User: The target is a PpiC domain-containing protein from Beggiatoa.

Target sequence: MLKLPYYCCFSLLLLLGACGGGEAVKEETTSTQSSTTATPETATTQQETYEYHIFHILIATPRGISAADSASLQEQADRVLKMVKGGENFQGVAATVSSGSSAETGGDLGWRTAREIPSLFTDTVKTMQVGDVSDLIRNESGFHIIKLADKRPSQRK

Starting binder: DLIYIIRRRMERFRYNSYYYRFFNRIYYRARKYENYEDQLLLLLVGLQTMLQRIRRRRRNNGELTEEEQEFERELKKMIREVEEELKKRR

Co-folded model of the target and the binder:
């Protein structure tokens, strides 16, 4: 039953919309497109034409680690990167070493549009080809590696 | 070799099937590499990840079982030993 509560946050939003609109979606919602002036998002609407299936590895850096420990973690991350770029199964490595919440599913973040991808990764993902593994990407959480497993035209607008 | 010794010490936890299976996966994946330093590195990162999972479980669920507490203590020892061994080989 606890799984329902997690989805409940999203379901509550869905419930409000879906219950109210059962079929709210006529979707044709509008063929009337917004010819009104777009907010800044007009330029990015075309960018939502793709979804990306990405996998993720996090090698976390604890808060307040020493410079020596940080350097050791970077060396560890560099070696993990070499392994996955060298052909080691990305999902298996993620399940083995990743600190990310998706580690148990092989780092699978699912299908996402560019806006749904964490902003840390968005520009990198857009430059990748299917099958590519990114270089290390660093932020305050640690060292990140992503793989673009697939790319498809979006079924969402 | 240290990695084999660590595996033998983990056998006492074989009844804790989740973490023991996780450890075994890390062990066997690490042993496939020809370079012993790479084996030590993968084991180290995997042990650190297991420790993070145990600590997250404590924050979420409150209490670790006695077996999980002992597992955590042993993990900390092993992490230190592998780190020391890696430092000697640089």
């Amino acid at each position: 039953m606890l799984k329902l509560p997690y989805y409940c946050c999203f379901s509550l939003l869905l419930l409000l919309g879906a219950c109210g609109g059962g079929e709210a979606v006529k979707e044709e919602t509008t063929s009337t497109q917004s010819s009104t002036t777009a907010t800044p998002e007009t330029a990015t609407t075309q960018q939502e034409t793709y979804e990306y299936h990405i996998f993720h590895i996090l090698i976390a850096t604890p808060r307040g680690i020493s410079a020596a420990d940080s350097a050791s973690l970077q060396e560890q991350a560099d070696r993990v990167l070499k392994m996955v770029k060298g052909g080691e199964n990305f999902q298996g490595v993620a399940a083995t070493v990743s600190s990310g919440s998706s580690a148990e599913t092989g780092g699978d973040l699912g299908w996402r549009t560019a806006r749904e991808i964490p902003s840390l990764f968005t520009d990198t993902v857009k430059t990748m080809q299917v099958g590519d593994v990114s270089d290390l990407i660093r932020n305050e959480s640690g060292f990140h590696i992503i793989k673009l497993a697939d790319k498809r035209p979006s079924q969402r607008k | 070799d240290l990695i084999y010794i660590i595996r033998r010490r983990m056998e006492r936890f074989r009844y804790n099937s989740y973490y023991y299976r996780f450890f075994n996966r890390i062990y066997y994946r690490a042993r496939k590499y020809e370079n012993y330093e790479d084996q030590l590195l993968l084991l180290l990162v995997g042990l650190q990840t297991m420790l993070q999972r145990i600590r997250r479980r404590r924050r979420n669920n409150g209490e670790l079982t006695e077996e999980e507490q002992e597992f955590e203590r042993e993990l900390k020892k092993m992490i230190r030993e592998v780190e020391e061994e890696l430092k000697k080989r640089r």

Advisor: All structures and outcomes here are computed predictions, with no binding measurements behind them.

User: What does Arg29Ile + Leu41His do to the binder?

Advisor: Arg29, in helix 2, rests against and hydrogen-bonds to the target's Gly92 and Thr96, while Leu41, in helix 3, lies on the target's Gln76 and Arg79. The pair is predicted to be deleterious. The variant cannot be placed reliably on the target, so its contacts are unknown and neither substitution can be singled out.

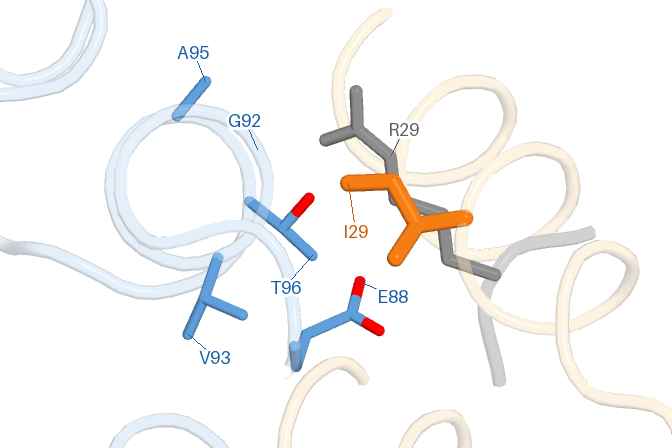
Arg29Ile near the target's Gly92 and Thr96, with the old side chain gray, the new one orange and target residues blue. Here and below, any dashes link polar atoms that lie close in one sampled model; the text goes by what most predictions agree on, which may be fewer bonds.

User: What about Asp38Asn + Gln48Asn?

Advisor: Both sit in helix 3, where Asp38 grazes the target's Arg79 and Gln48 brushes its Leu73 and Gln76. The modelled interface improves greatly, making this the best design so far. Asn38 settles against the target's Met83, and Asn48 meets Leu73 and hydrogen-bonds to Gln76. The binder's Leu41 also reaches Met83 and its Gln52 bonds to the target's Ala60 backbone, although its Arg53 loses a salt bridge to Glu104. A neutral residue at 38 and a shorter amide at 48 may seat the helix better, but their shares cannot be separated.

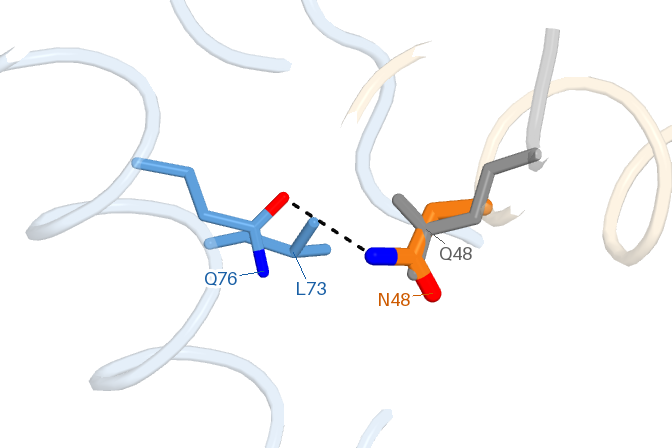
Gln48Asn beside the target's Leu73 and Gln76.

User: And Leu42Met on that design?

Advisor: Leu42, in helix 3, touches the target's Met83 and Val97. This substitution is predicted to be neutral, and leucine stays. Methionine keeps those partners and adds Val93 and Thr96, which suggests that this hydrophobic patch accepts a flexible chain without rewarding its extra reach.

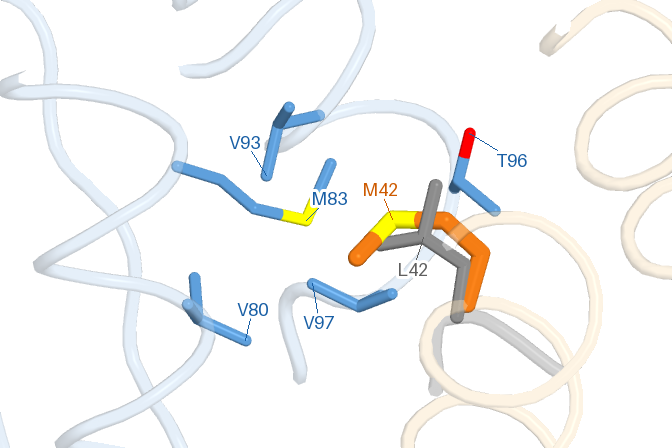
Leu42Met among the target's Met83, Val93, Thr96 and Val97.

User: How does Tyr33Phe fare?

Advisor: Tyr33, in the loop before helix 3, lies against the target's Met83, Glu88 and Val93 and hydrogen-bonds to the Val93 backbone. Removing its hydroxyl is predicted to be beneficial, and the variant becomes the best design so far. Phe33 covers Glu88, Gly92 and Val93. The binder's Arg29 gains a salt bridge to the target's Glu104, and Leu42 reaches Val93. However, the binder's Glu37 and Thr49 lose their links to Arg79 and Ser99, and its Arg90 nears the like-charged Arg79. The ring's fit probably matters more here than the hydrogen bond.

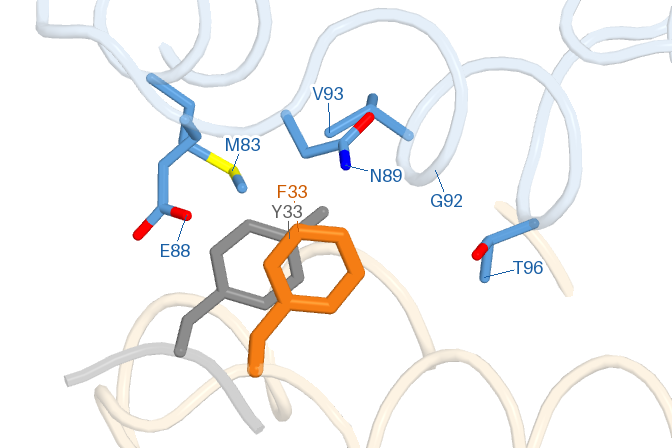
Tyr33Phe near the target's Met83, Glu88, Gly92 and Val93.

User: What happens with Arg57Tyr?

Advisor: Arg57, in helix 3, has no lasting contact with the target. The predicted effect is neutral, so arginine is retained. The binder shifts position, but tyrosine finds no consistent partner either.

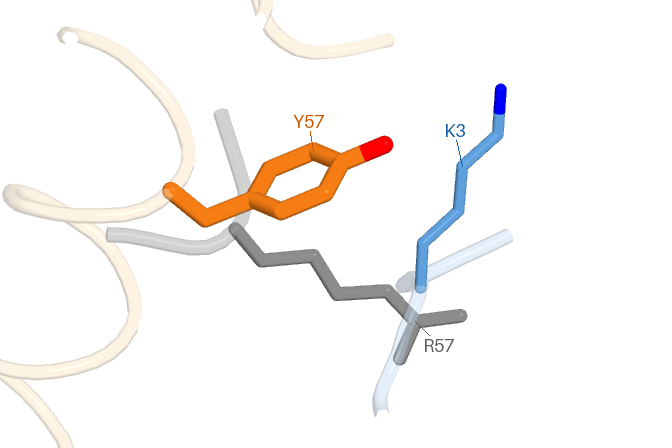
Arg57Tyr with the target's Lys3.

User: What about Leu42Ile + Asn61Gln?

Advisor: Leu42 now rests on the target's Met83, Val93 and Val97, while Asn61, further along helix 3, has no regular partner. The modelled interface deteriorates sharply, and the pair is dropped. Ile42 keeps those neighbours and adds Thr96, Gln61 stays unengaged, and the binder's Phe33 reaches Met83, so the contacts do not explain the decline. Isoleucine's branch near the backbone might suit this helix less than leucine or methionine, but Asn61Gln could also be responsible.

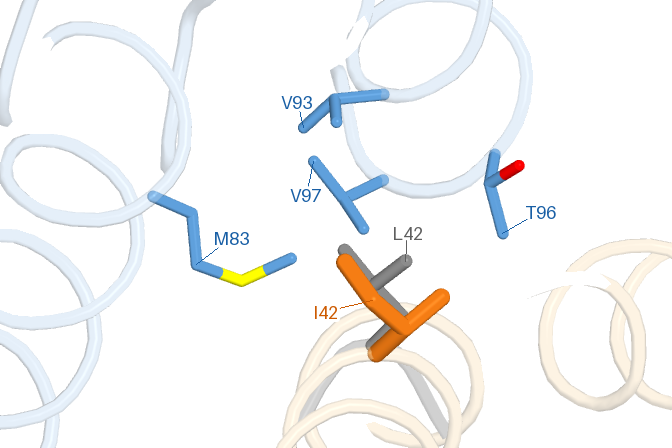
Leu42Ile among the target's Met83, Val93, Thr96 and Val97.

User: And Arg25Glu + Arg29Leu?

Advisor: Both helix 2 arginines form salt bridges with the target's Glu104, and Arg29 also touches Ala95 and Thr96 and bonds to the Ala95 backbone. The variant is predicted to be strongly deleterious and is set aside. The binder moves, leaving Glu25 just grazing Thr96 and Leu29 against Met83, Glu88, Val93 and Thr96. Its Phe33, Val45 and Gln52 part from the target's Gly92, Ile59 and Pro62, respectively. Losing both positive charges and introducing a negative one probably releases helix 2 from Glu104.

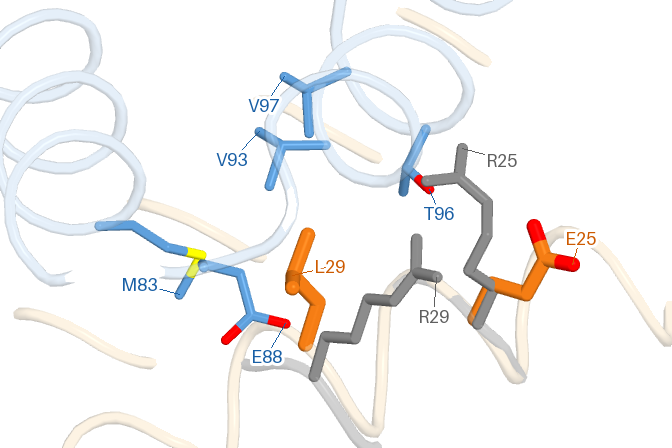
Arg25Glu + Arg29Leu near the target's Met83, Glu88, Val93 and Thr96, with the old binder laid onto the new pose.

User: What does Leu41Tyr do?

Advisor: Leu41 nestles among the target's Arg79, Val80 and Met83. The modelled interface deteriorates, so leucine stays. Tyr41 keeps Arg79 and Met83 but misses Val80. The binder also loses the contacts of its Arg29 with Glu104, Leu42 with Val93 and Val45 with Ile59. A broad, rigid ring seems unable to settle as deeply as leucine, which may disturb its neighbours.

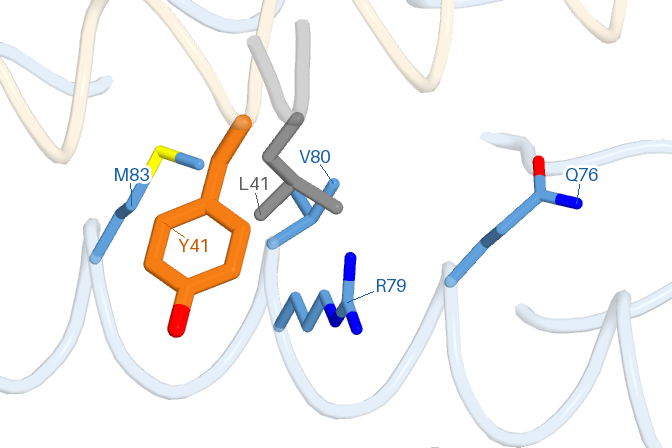
Leu41Tyr beside the target's Gln76, Arg79, Val80 and Met83.

User: How about Phe33Gln + Asn48Thr?

Advisor: Phe33 lies on the target's Glu88, Gly92 and Val93, and Asn48 hydrogen-bonds to its Gln76. Together the substitutions are predicted to be highly deleterious, and neither is kept. Gln33 only skims Met83 and Glu88, and Thr48 scarcely reaches Leu73 and Gln76. The binder's Asn38 also loses a hydrogen bond to Glu88, and its Arg29 the bridge to Glu104. Glutamine probably cannot replace the ring's flat surface, and threonine may be too short to bond with Gln76, though either could dominate.

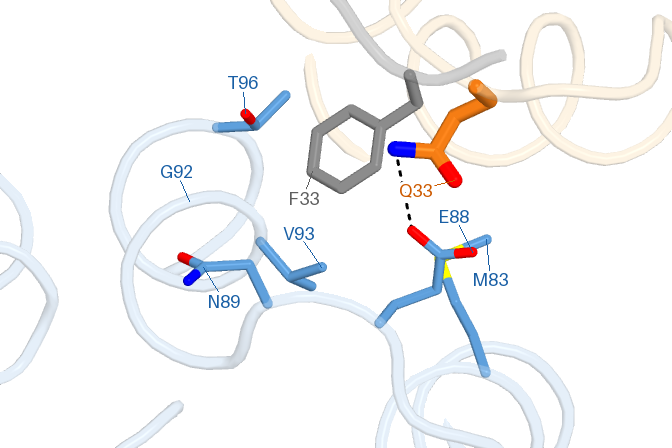
Phe33Gln near the target's Met83, Glu88, Gly92 and Val93.

User: What about Tyr19Phe + Val82Leu?

Advisor: Neither Tyr19 in helix 2 nor Val82 in helix 4 touches the target consistently. The modelled interface improves, and this is now the best design so far. The new side chains have no steady target partners either, yet the binder's Phe33 gains Met83, its Glu37 regains the salt bridge to Arg79, and its Thr49 bonds to the Val97 backbone. The effect is presumably indirect, perhaps through the binder's own packing, and cannot be assigned to one substitution.

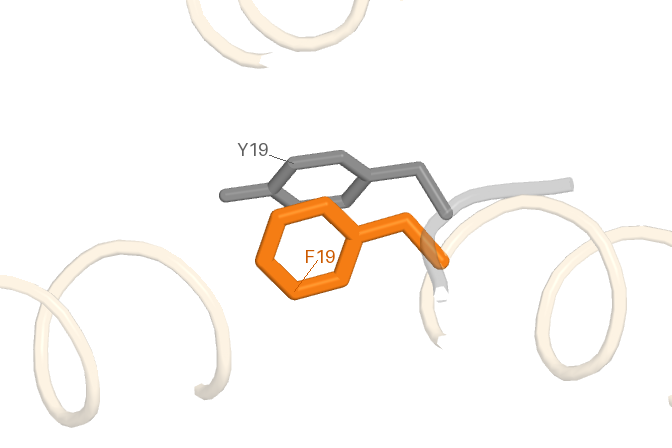
Tyr19Phe, with no target residue close enough to draw.

User: How does Leu41Tyr behave in this new background?

Advisor: Leu41 still contacts the target's Arg79, Val80 and Met83. The substitution is predicted to be deleterious here too and is not adopted. Tyrosine again misses Val80, and the binder's Phe33, Thr49 and Leu86 lose their links to Met83, Ser99 and Arg79, respectively. This supports a poor local fit for the ring.

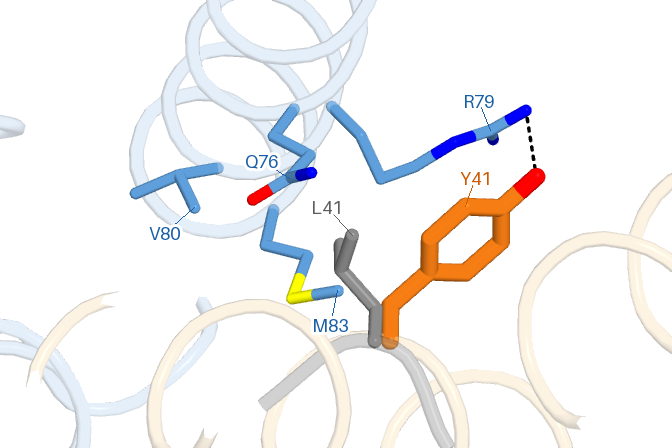
Leu41Tyr with the target's Gln76, Arg79, Val80 and Met83.

User: And Thr49Asn?

Advisor: Thr49, in helix 3, hydrogen-bonds to the target's Val97 backbone and to Ser99, which it also rests against. The modelled interface is essentially unchanged, so threonine remains. Asn49 keeps Ser99 and moves the backbone bond to Ser98, apparently an even trade between small polar side chains.

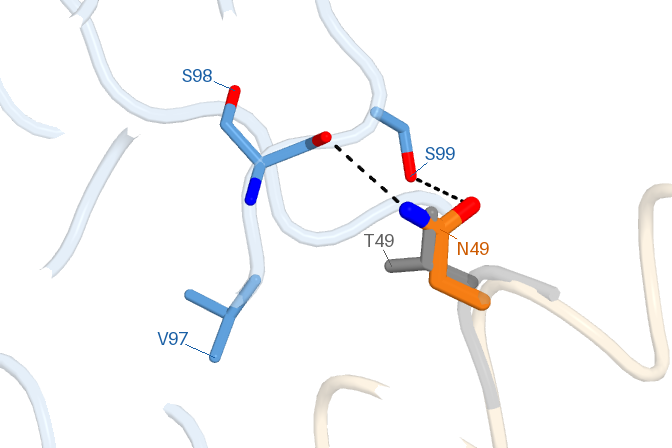
Thr49Asn beside the target's Val97, Ser98 and Ser99.

User: What comes of Tyr4Arg + Phe22Tyr?

Advisor: Tyr4 in helix 1 and Phe22 in helix 2 have no persistent target contacts. The pair is predicted to be neutral and is not carried forward. Neither replacement engages the target, which probably explains the indifference.

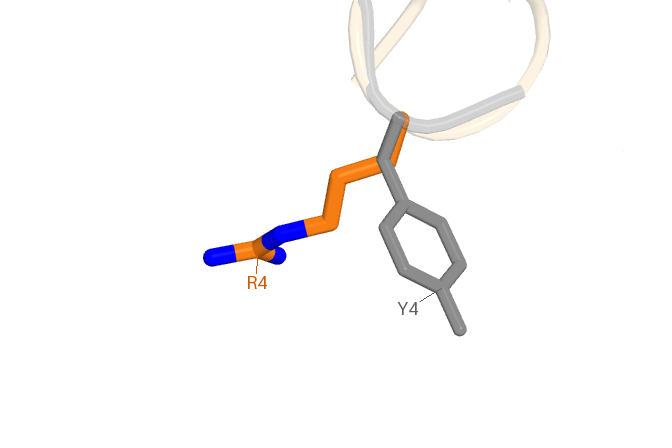
Tyr4Arg, with no target residue near enough to show.

User: What about Leu41Tyr + Asn60Glu?

Advisor: Leu41 sits against the target's Arg79, Val80 and Met83, while Asn60, in helix 3, lacks a steady partner. The prediction is deleterious, and both are discarded. Glu60 stays unengaged and Tyr41 loses Val80. The binder's Val45 picks up Val80, but its Phe33, Glu37 and Leu44 lose Met83, Arg79 and Gln76, respectively. Tyrosine's behaviour on its own makes it the likelier cause.

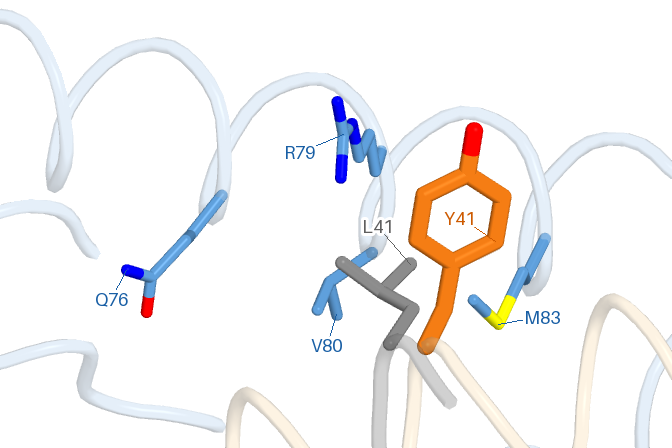
Leu41Tyr near the target's Arg79, Val80 and Met83.

User: How does Asn48Leu fare?

Advisor: Asn48 holds a hydrogen bond to the target's Gln76. With leucine there the modelled interface deteriorates, so asparagine stays. Leu48 touches Leu73 but cannot make that bond, and the binder's Thr49 leaves Ser99 while its Phe33 leaves Met83. Since the two side chains are similar in size, the amide's bonding ability probably matters.

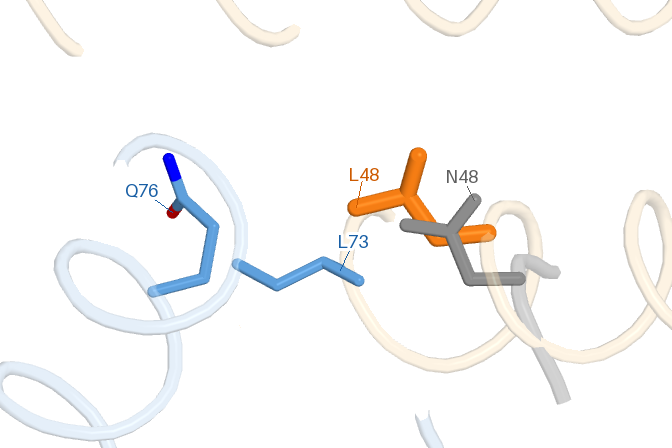
Asn48Leu beside the target's Leu73 and Gln76.

User: And Ile5Glu + Leu41Tyr?

Advisor: Ile5, in helix 1, makes no regular target contact, while Leu41 meets the target's Arg79, Val80 and Met83. This variant is predicted to be deleterious and is not kept. Glu5 finds no partner, and Tyr41 again gives up Val80. The binder's Val45 trades Ile59 for Val80, and its Phe33 and Leu44 lose Met83 and Gln76. Tyrosine's poor fit could account for this, though Glu5 may contribute.

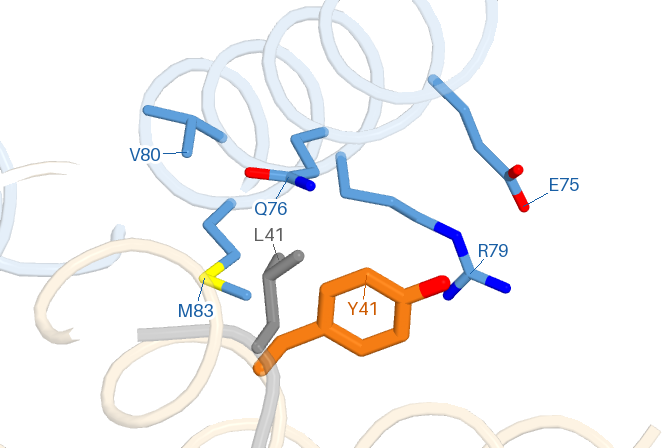
Leu41Tyr among the target's Glu75, Gln76, Arg79, Val80 and Met83.

User: Which design is best overall, and what does this target want?

Advisor: The best carries Tyr19Phe + Tyr33Phe + Asp38Asn + Gln48Asn + Val82Leu, and its confidently predicted interface is much improved over the start.

Final binder: DLIYIIRRRMERFRYNSYFYRFFNRIYYRARKFENYENQLLLLLVGLNTMLQRIRRRRRNNGELTEEEQEFERELKKMIRELEEELKKRR

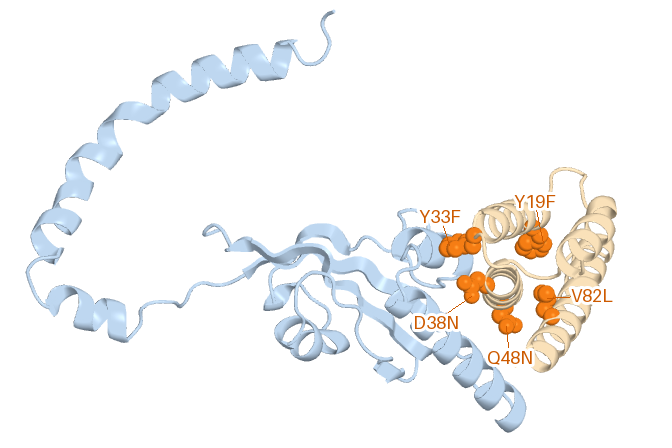
The final complex, with the target pale blue, the binder pale orange and side chains that differ from the start as orange spheres.

The predictions favor an aliphatic face on binder helix 3, with Leu41, Leu42 and Val45 covering the target's Ile59, Val80, Met83, Val93 and Val97. Position 41 prefers leucine to tyrosine, while 42 also accepts methionine. Beside them, binder position 33 does best with phenylalanine over the target's Met83, Glu88, Gly92 and Val93.

Around that core, they favor short polar side chains on the binder: Asn38 for the target's Glu88, Asn48 for Gln76, and threonine or asparagine at 49 for Ser99. The binder's Gln52 bonds to the Ala60 backbone, and its Arg29, Glu37 and Arg90 pair with the target's Glu104, Arg79 and Glu75, though none of these is varied alone.

The predictions argue against tyrosine at binder position 41 and leucine at 48. With less certainty, because the substitutions come in pairs, they also disfavor removing the arginines at 25 and 29, histidine at 41, isoleucine at 42, glutamine at 33 and threonine at 48.